# Nanobody substitutions against the protease Prp

The nanobody covers a surface of the ribosomal processing cysteine protease Prp that is built mostly from loops: a glycine-containing stretch near the start of the chain, a loop near its end, and the N-terminus itself. All structures here are modelled, so read every effect on binding as a prediction.

Target sequence: MIRAVFGRDRVTVMGHAGYAPKGQDIVCAAASALVFALIGSLRQEENLREVVIRPGYVTAAAKGPCRAELELVRCGLAQLAAQYPQCVEVEGNCR

Starting nanobody: QVQLVESGGGLVQPGRSLRLSCAASGYTVSRGRTAWYRQAPGKQRELVASIYPNGGTDYADSVKGRFTISRDNGKNTVYLQMNSLKPEDTAVYYCNVYSPDYWGQGTQVTVSS

Co-folded model of the target and the binder:
């Protein structure tokens, strides 16, 4: 299962969806795309304070205000969790 | 609450077959990854096979071509068909679900002359 934990200025995404074998897991691919879009957006705005990327683990934290970006990503991950409830779990909020 | 109950282990001669079953409750086997692991005395627990929601499978190199993982969604049960058993297959076999991380009690498989 993927676990996404949201805070006011950050998100941590850990685990694997377990939907399909490595290289075929469209749920992992969708979750990764959302997280890397967040990282790219924060980087373009010079608002990226911390990023840690390793197998099965990603953290991204902002320097300043990022609620809109985090809410967009949280909404996308929540939709994945609704469609794949044993593959994706979302915790916390961006407030 | 997730529960996994393994069955089908036993003592068999080399070259024979066994079929292990993992009956799940509180977890839908068609909607998550289920795996078989094994642990021989004095060794680390090792991955044997996985089955995924999309129907894909993975196997350890040591069991490819001899073992087959499958599931019956109606019975909410995952199977491990073990053919051409060898003494090195002797272990306790565990059913595992990936997340949340739950393990069955294990079933003993002993392959001996």
């Amino acid at each position: 299962m993927i676990r996404a934990v949201f805070g006011r200025d950050r998100v941590t995404v850990m685990g694997h969806a377990g939907y399909a074998p490595k290289g075929q897991d469209i749920v992992c691919a969708a979750a990764s795309a959302l997280v890397f879009a967040l990282i790219g957006s924060l980087r373009q705005e010079e608002n990226l304070r911390e990023v840690v990327i390793r197998p099965g683990y990603v953290t991204a934290a902002a320097k300043g205000p990022c609620r809109a970006e985090l809410e967009l990503v949280r909404c996308g991950l929540a939709q994945l969790a609704a469609q794949y409830p044993q593959c994706v779990e979302v915790e916390g909020n961006c407030r | 609450q997730v529960q996994l109950v393994e069955s089908g282990g036993g003592l068999v001669q080399p070259g024979r077959s066994l079929r292990l079953s993992c009956a799940a409750s509180g977890y839908t086997v068609s909607r998550g990854r289920t795996a078989w692991y094994r642990q021989a005395p004095g060794k680390q627990r090792e991955l044997v096979a996985s089955i995924y929601p999309n129907g894909g499978t993975d196997y350890a190199d040591s069991v490819k071509g001899r073992f087959t993982i499958s599931r019956d969604n109606g019975k909410n049960t995952v199977y491990l068909q073990m053919n051409s058993l060898k003494p090195e297959d002797t272990a306790v076999y565990y059913c595992n679900v990936y997340s949340p991380d739950y393990w069955g009690q294990g079933t003993q498989v002993t392959v001996s002359s």

Numbering is sequential along each chain and follows no antibody scheme. At the outset, the binder's CDR1 meets target Gln86, CDR2 lies along target Gly18 to Pro21, and CDR3 reaches target Met1 and His16. Each trial makes one substitution in the parent, meaning the best design so far.

## 1. T28L

In terms of predicted binding, T28L is neither a gain nor a loss. Binder Thr28, in CDR1, hydrogen-bonds to target Gln86 through its backbone, which leucine does equally well. The parent keeps threonine.

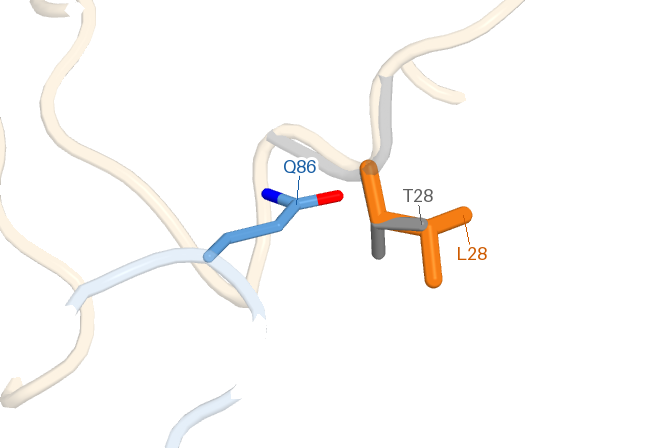
T28L beside target Gln86, with the old side chain gray, the new one orange and the target blue. Here and below, any dashes link polar atoms that lie close in one sampled model; only those that persist from model to model count as bonds in the text.

## 2. Y27F

What Y27F does to modelled binding is strengthen it. Either ring at this CDR1 position rests against target Gln86, so the contacts do not explain the gain, though shedding a hydroxyl may make the ring easier to bury. Phe27 joins the parent.

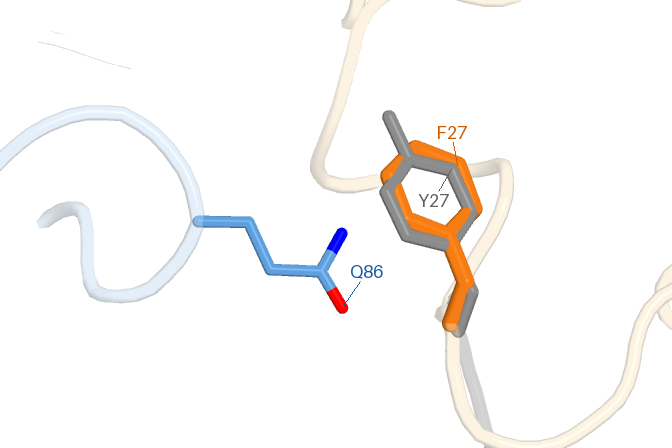
Y27F beside target Gln86.

## 3. P53G

Computationally, the binder carrying P53G compares unfavorably with the parent. Binder Pro53, in CDR2, leans on target Tyr19, while the glycine variant cannot be placed reliably. Losing the side chain probably removes that support and loosens the loop. Proline stays.

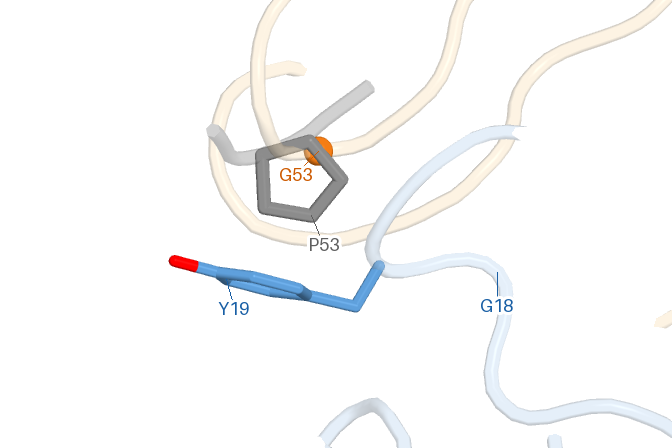
P53G with target Gly18 and Tyr19.

## 4. T28D

The thing to know about T28D is that it strengthens the predicted interaction. The backbone hydrogen bond to target Gln86 persists and no contact is added, which leaves the cause unclear. Asp28 is carried forward.

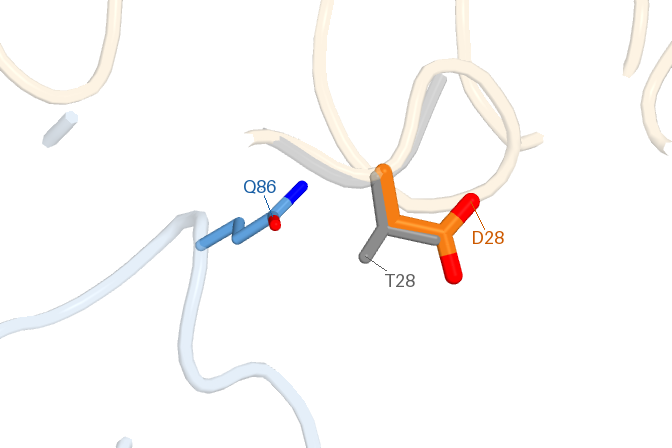
T28D beside target Gln86.

## 5. F27V

For predicted binding, F27V is a step backward. Valine only grazes target Gln86, where the phenyl ring lay against it, and binder Arg33 loses its contact with target Gly18. A short, branched side chain seems unable to fill the ring's place, and Phe27 remains.

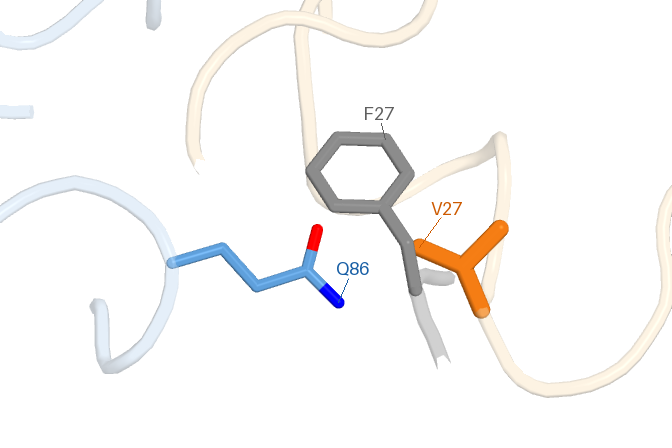
F27V beside target Gln86.

## 6. R31Y

R31Y weakens modelled binding sharply. In the parent, this CDR1 arginine lies against target Pro85, but with tyrosine no dependable pose emerges. A rigid ring may be a poor stand-in for a long, flexible, charged chain. Arg31 is retained.

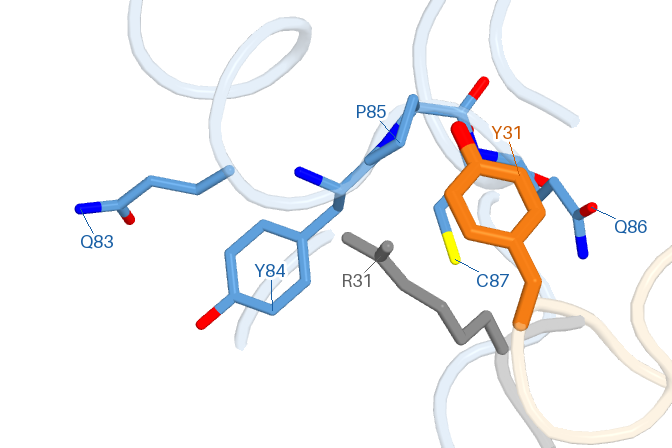
R31Y, laid onto the parent's pose, with target Gln83 through Cys87.

## 7. D58N

The binder carrying D58N is computed to bind less well than the parent. Aspartate and asparagine at this CDR2 position both just brush target Pro21, so the contacts offer no explanation. They are similar in shape, which suggests that the lost negative charge matters. Asp58 stays.

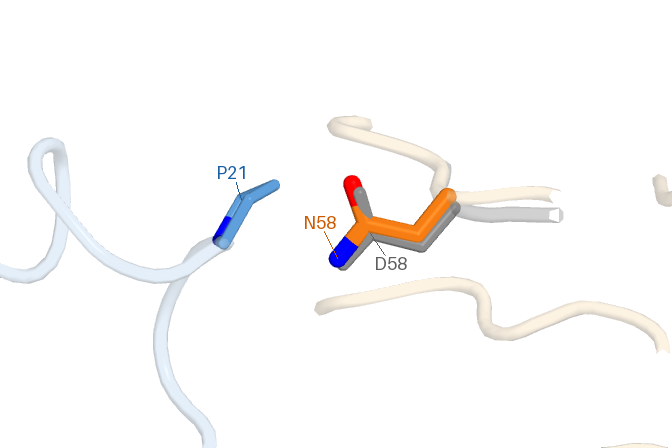
D58N near target Pro21.

## 8. R33V

The main point about R33V is that it greatly weakens the predicted interaction. Binder Arg33, in CDR1, sits against target Gly18, and the valine variant has no reliable placement. Glycine leaves the target's backbone exposed, and covering it may take arginine's reach. The parent is unchanged.

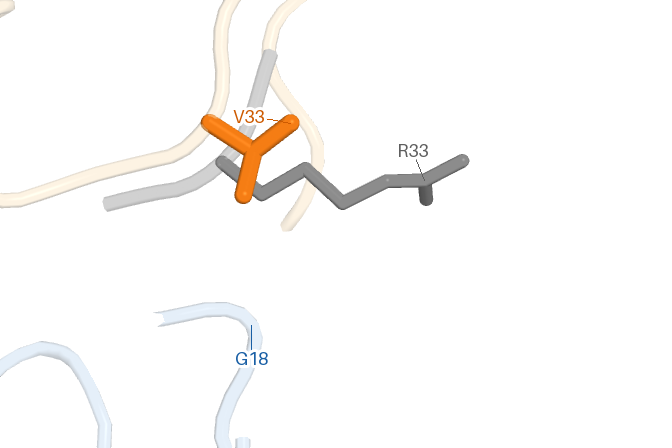
R33V with target Gly18.

## 9. F27Y

In terms of computed binding, F27Y is a setback. The ring still meets target Gln86, and binder Tyr98 in CDR3 regains its contact with target His16, including a hydrogen bond to the backbone. Those additions bring no net benefit. Phenylalanine stays, now preferred over tyrosine with either Thr28 or Asp28 next door.

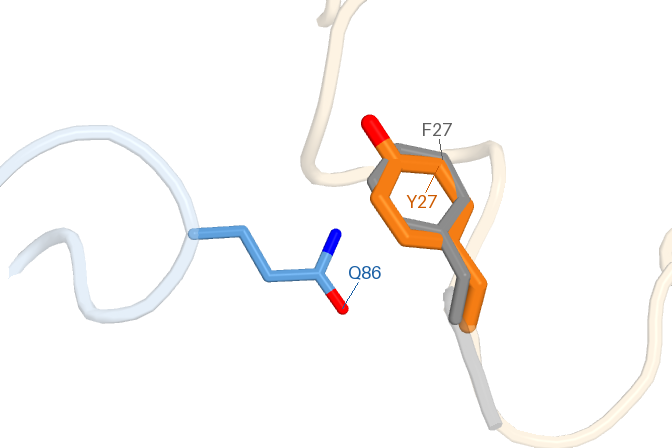
F27Y beside target Gln86.

## 10. G32L

The predicted effect of G32L is weaker binding. Binder Gly32, in CDR1, lies at the edge of contact with target Gly18 and Gln86. Leucine presses against Gln86, and binder Ser99 gains a hydrogen bond to the backbone of target Met1. However, binder Phe27 and Asp28 lose their hold on Gln86, and binder Tyr52 leaves Gly18. The added bulk appears to displace its neighbors, and glycine is kept.

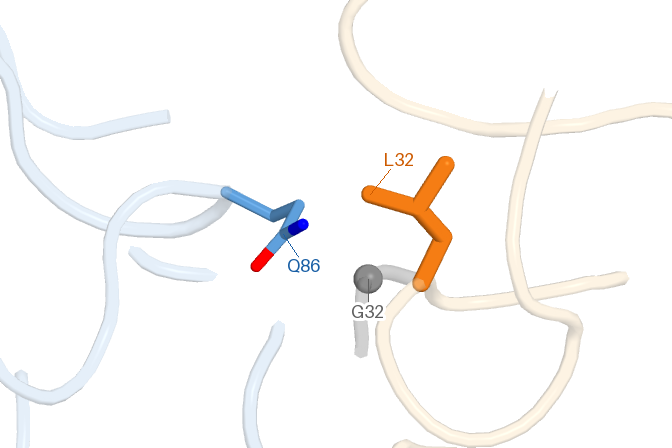
G32L beside target Gln86.

## 11. D28K

Computationally, the D28K binder falls short of the parent. Its backbone still hydrogen-bonds to target Gln86, so the contacts do not account for the drop. A positive charge may be unwelcome here, close to binder Arg31. Asp28 remains.

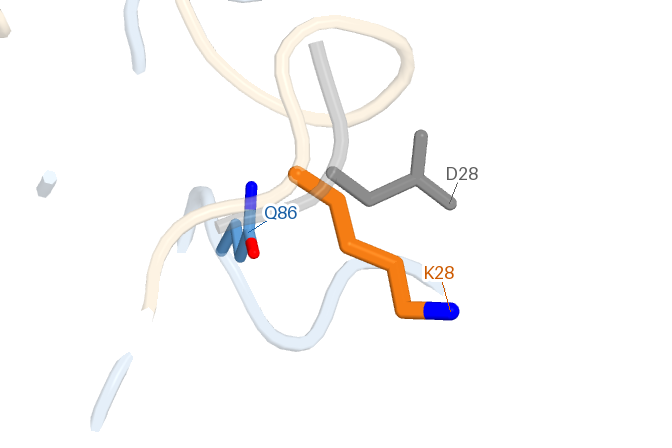
D28K beside target Gln86.

## 12. P53Y

P53Y strengthens the modelled interaction. Proline touched only target Tyr19, whereas tyrosine nestles against both Tyr19 and Tyr84 and forms backbone-to-backbone hydrogen bonds with target Gly18 and Tyr19. Replacing proline frees a backbone NH, but glycine did that too, so the gain likely also depends on a ring that bridges the two target loops. Tyr53 enters the parent.

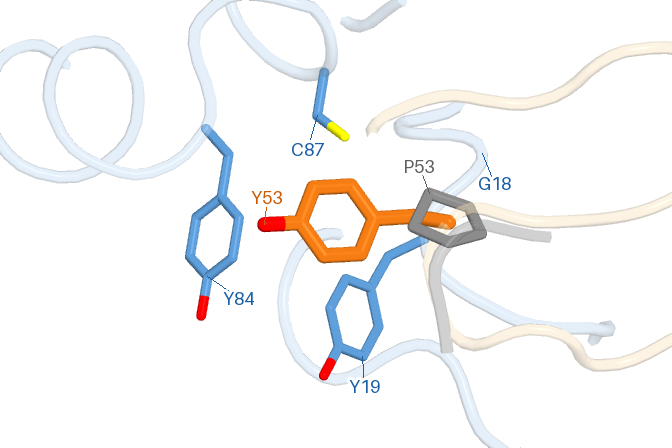
P53Y among target Gly18, Tyr19, Tyr84 and Cys87.

## 13. Y52W

As far as predicted binding goes, Y52W loses ground. Both aromatic side chains at this CDR2 position cover target Gly18, Tyr19, Ala20 and Pro21. The larger indole reaches nothing new and may fit the loop less neatly, although the contacts show no specific fault. Tyr52 is kept.

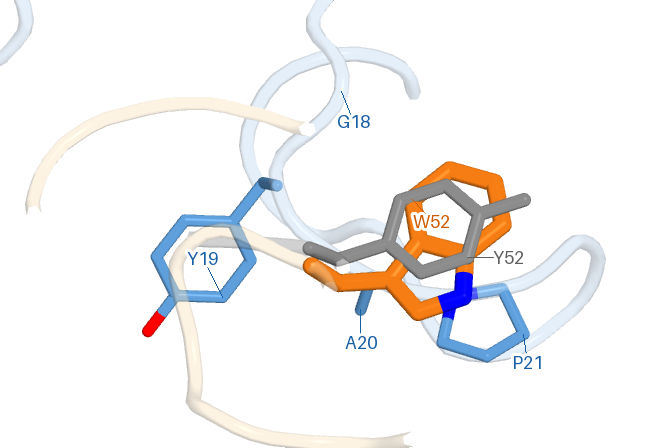
Y52W along target Gly18, Tyr19, Ala20 and Pro21.

## 14. R31S

What R31S does to computed binding is weaken it severely. In the current parent, binder Arg31 hydrogen-bonds to target Gln86 through its backbone. Serine could in principle do the same, yet its pose is uncertain. Since a small residue and an aromatic one both fare badly, arginine's length or charge probably helps seat CDR1, and it stays.

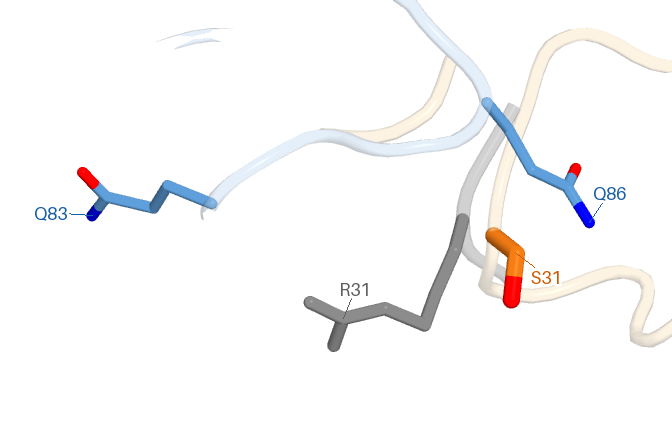
R31S with target Gln83 and Gln86.

## 15. T57D

The binder carrying T57D compares favorably with the parent in modelled binding. This CDR2 position is only marginally in touch with target Pro21 before and after, so direct contact does not explain the result. Together with D58N, it hints that negative charge suits this edge of the binder. Asp57 is adopted.

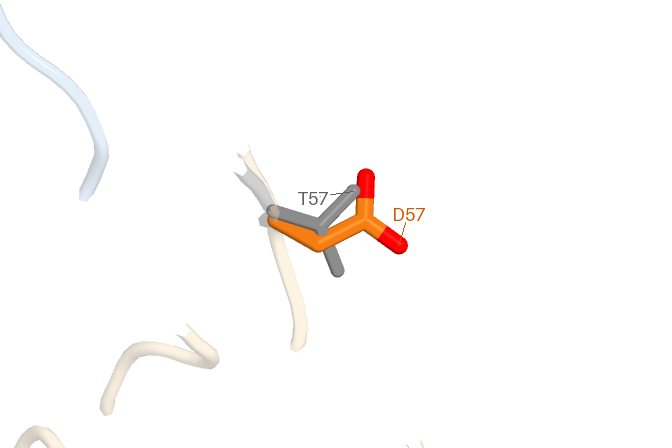
T57D, with no target residue close enough to be drawn.

## 16. D28Y

D28Y leaves the predicted interaction about where it was. Tyrosine keeps the backbone hydrogen bond to target Gln86 and adds close contact with it, while binder Tyr53 loses a contact it has in the parent, with target Cys87. These changes may offset each other. Negative charge is evidently not essential at this position, but the parent keeps Asp28.

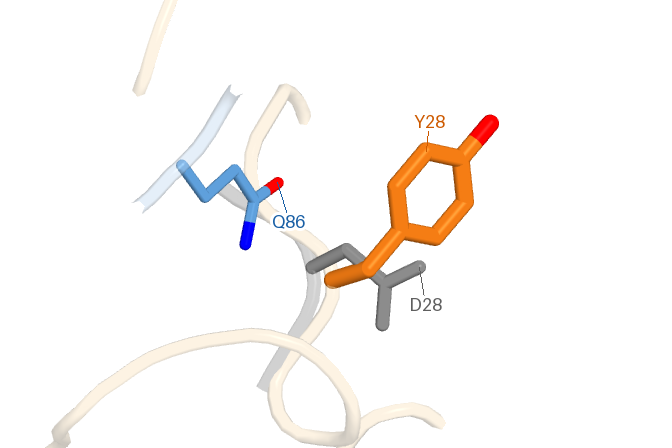
D28Y beside target Gln86.

## 17. Y53R

In terms of predicted binding, Y53R is a large step backward. Arginine preserves the backbone hydrogen bonds with target Gly18 and Tyr19 and the contacts with Tyr19, Tyr84 and Cys87, and even adds a hydrogen bond to the backbone of target Pro85. Meanwhile, binder Arg31 trades its backbone hydrogen bond to target Gln86 for simple contact. That seems too little to explain so large a loss, and burying a charge in a largely aromatic niche may be the greater cost. Tyr53 stays.

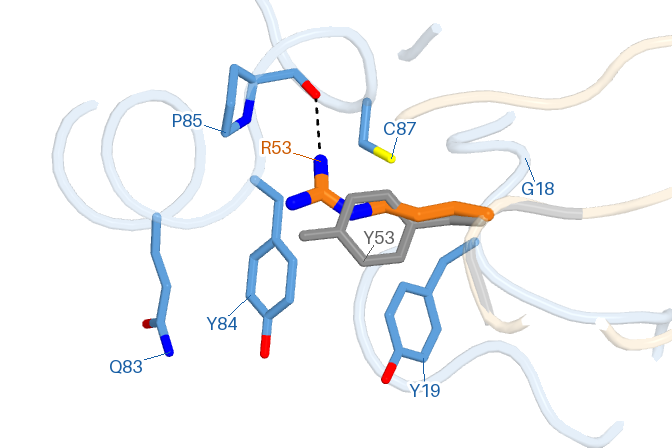
Y53R among target Gly18, Tyr19, Gln83, Tyr84, Pro85 and Cys87.

## The resulting design

The best design carries Y27F, T28D, P53Y and T57D. It is predicted to bind far better than the starting nanobody, and its interface is modelled with confidence.

Final nanobody: QVQLVESGGGLVQPGRSLRLSCAASGFDVSRGRTAWYRQAPGKQRELVASIYYNGGDDYADSVKGRFTISRDNGKNTVYLQMNSLKPEDTAVYYCNVYSPDYWGQGTQVTVSS

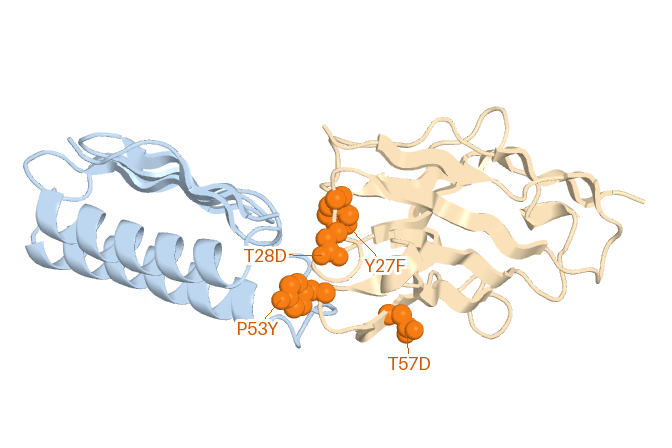
The whole final complex, with the target pale blue, the binder pale orange and the side chains that differ from the start as orange spheres.

## What Prp wants from a binder

The predictions favor a binder that holds both the target's Gly18 to Pro21 loop and its Tyr84 to Cys87 loop. In CDR2, binder Tyr52 covers the first, while Tyr53 and Asn54 pair with its backbone. Position 53 does best with a neutral aromatic ring that also reaches target Tyr84 and Cys87. Aspartate is preferred at binder positions 57 and 58, despite their minimal contact.

Around target Gln86, the models favor phenylalanine at binder position 27 and backbone hydrogen bonds from positions 28 and 31, with aspartate or tyrosine at 28. Binder Arg31 and Arg33 should be kept, as every replacement tried is very costly, and Gly32 between them appears to need to stay small. Binder Tyr98 completes the interface against target Met1 and Gln86, though neither it nor Asn54 is tested.

The predictions also argue against valine or tyrosine at binder position 27, lysine at 28, tryptophan at 52, and glycine or arginine at 53. An extra hydrogen bond is not enough reason to accept a substitution, since several variants gain one and are still expected to bind more weakly.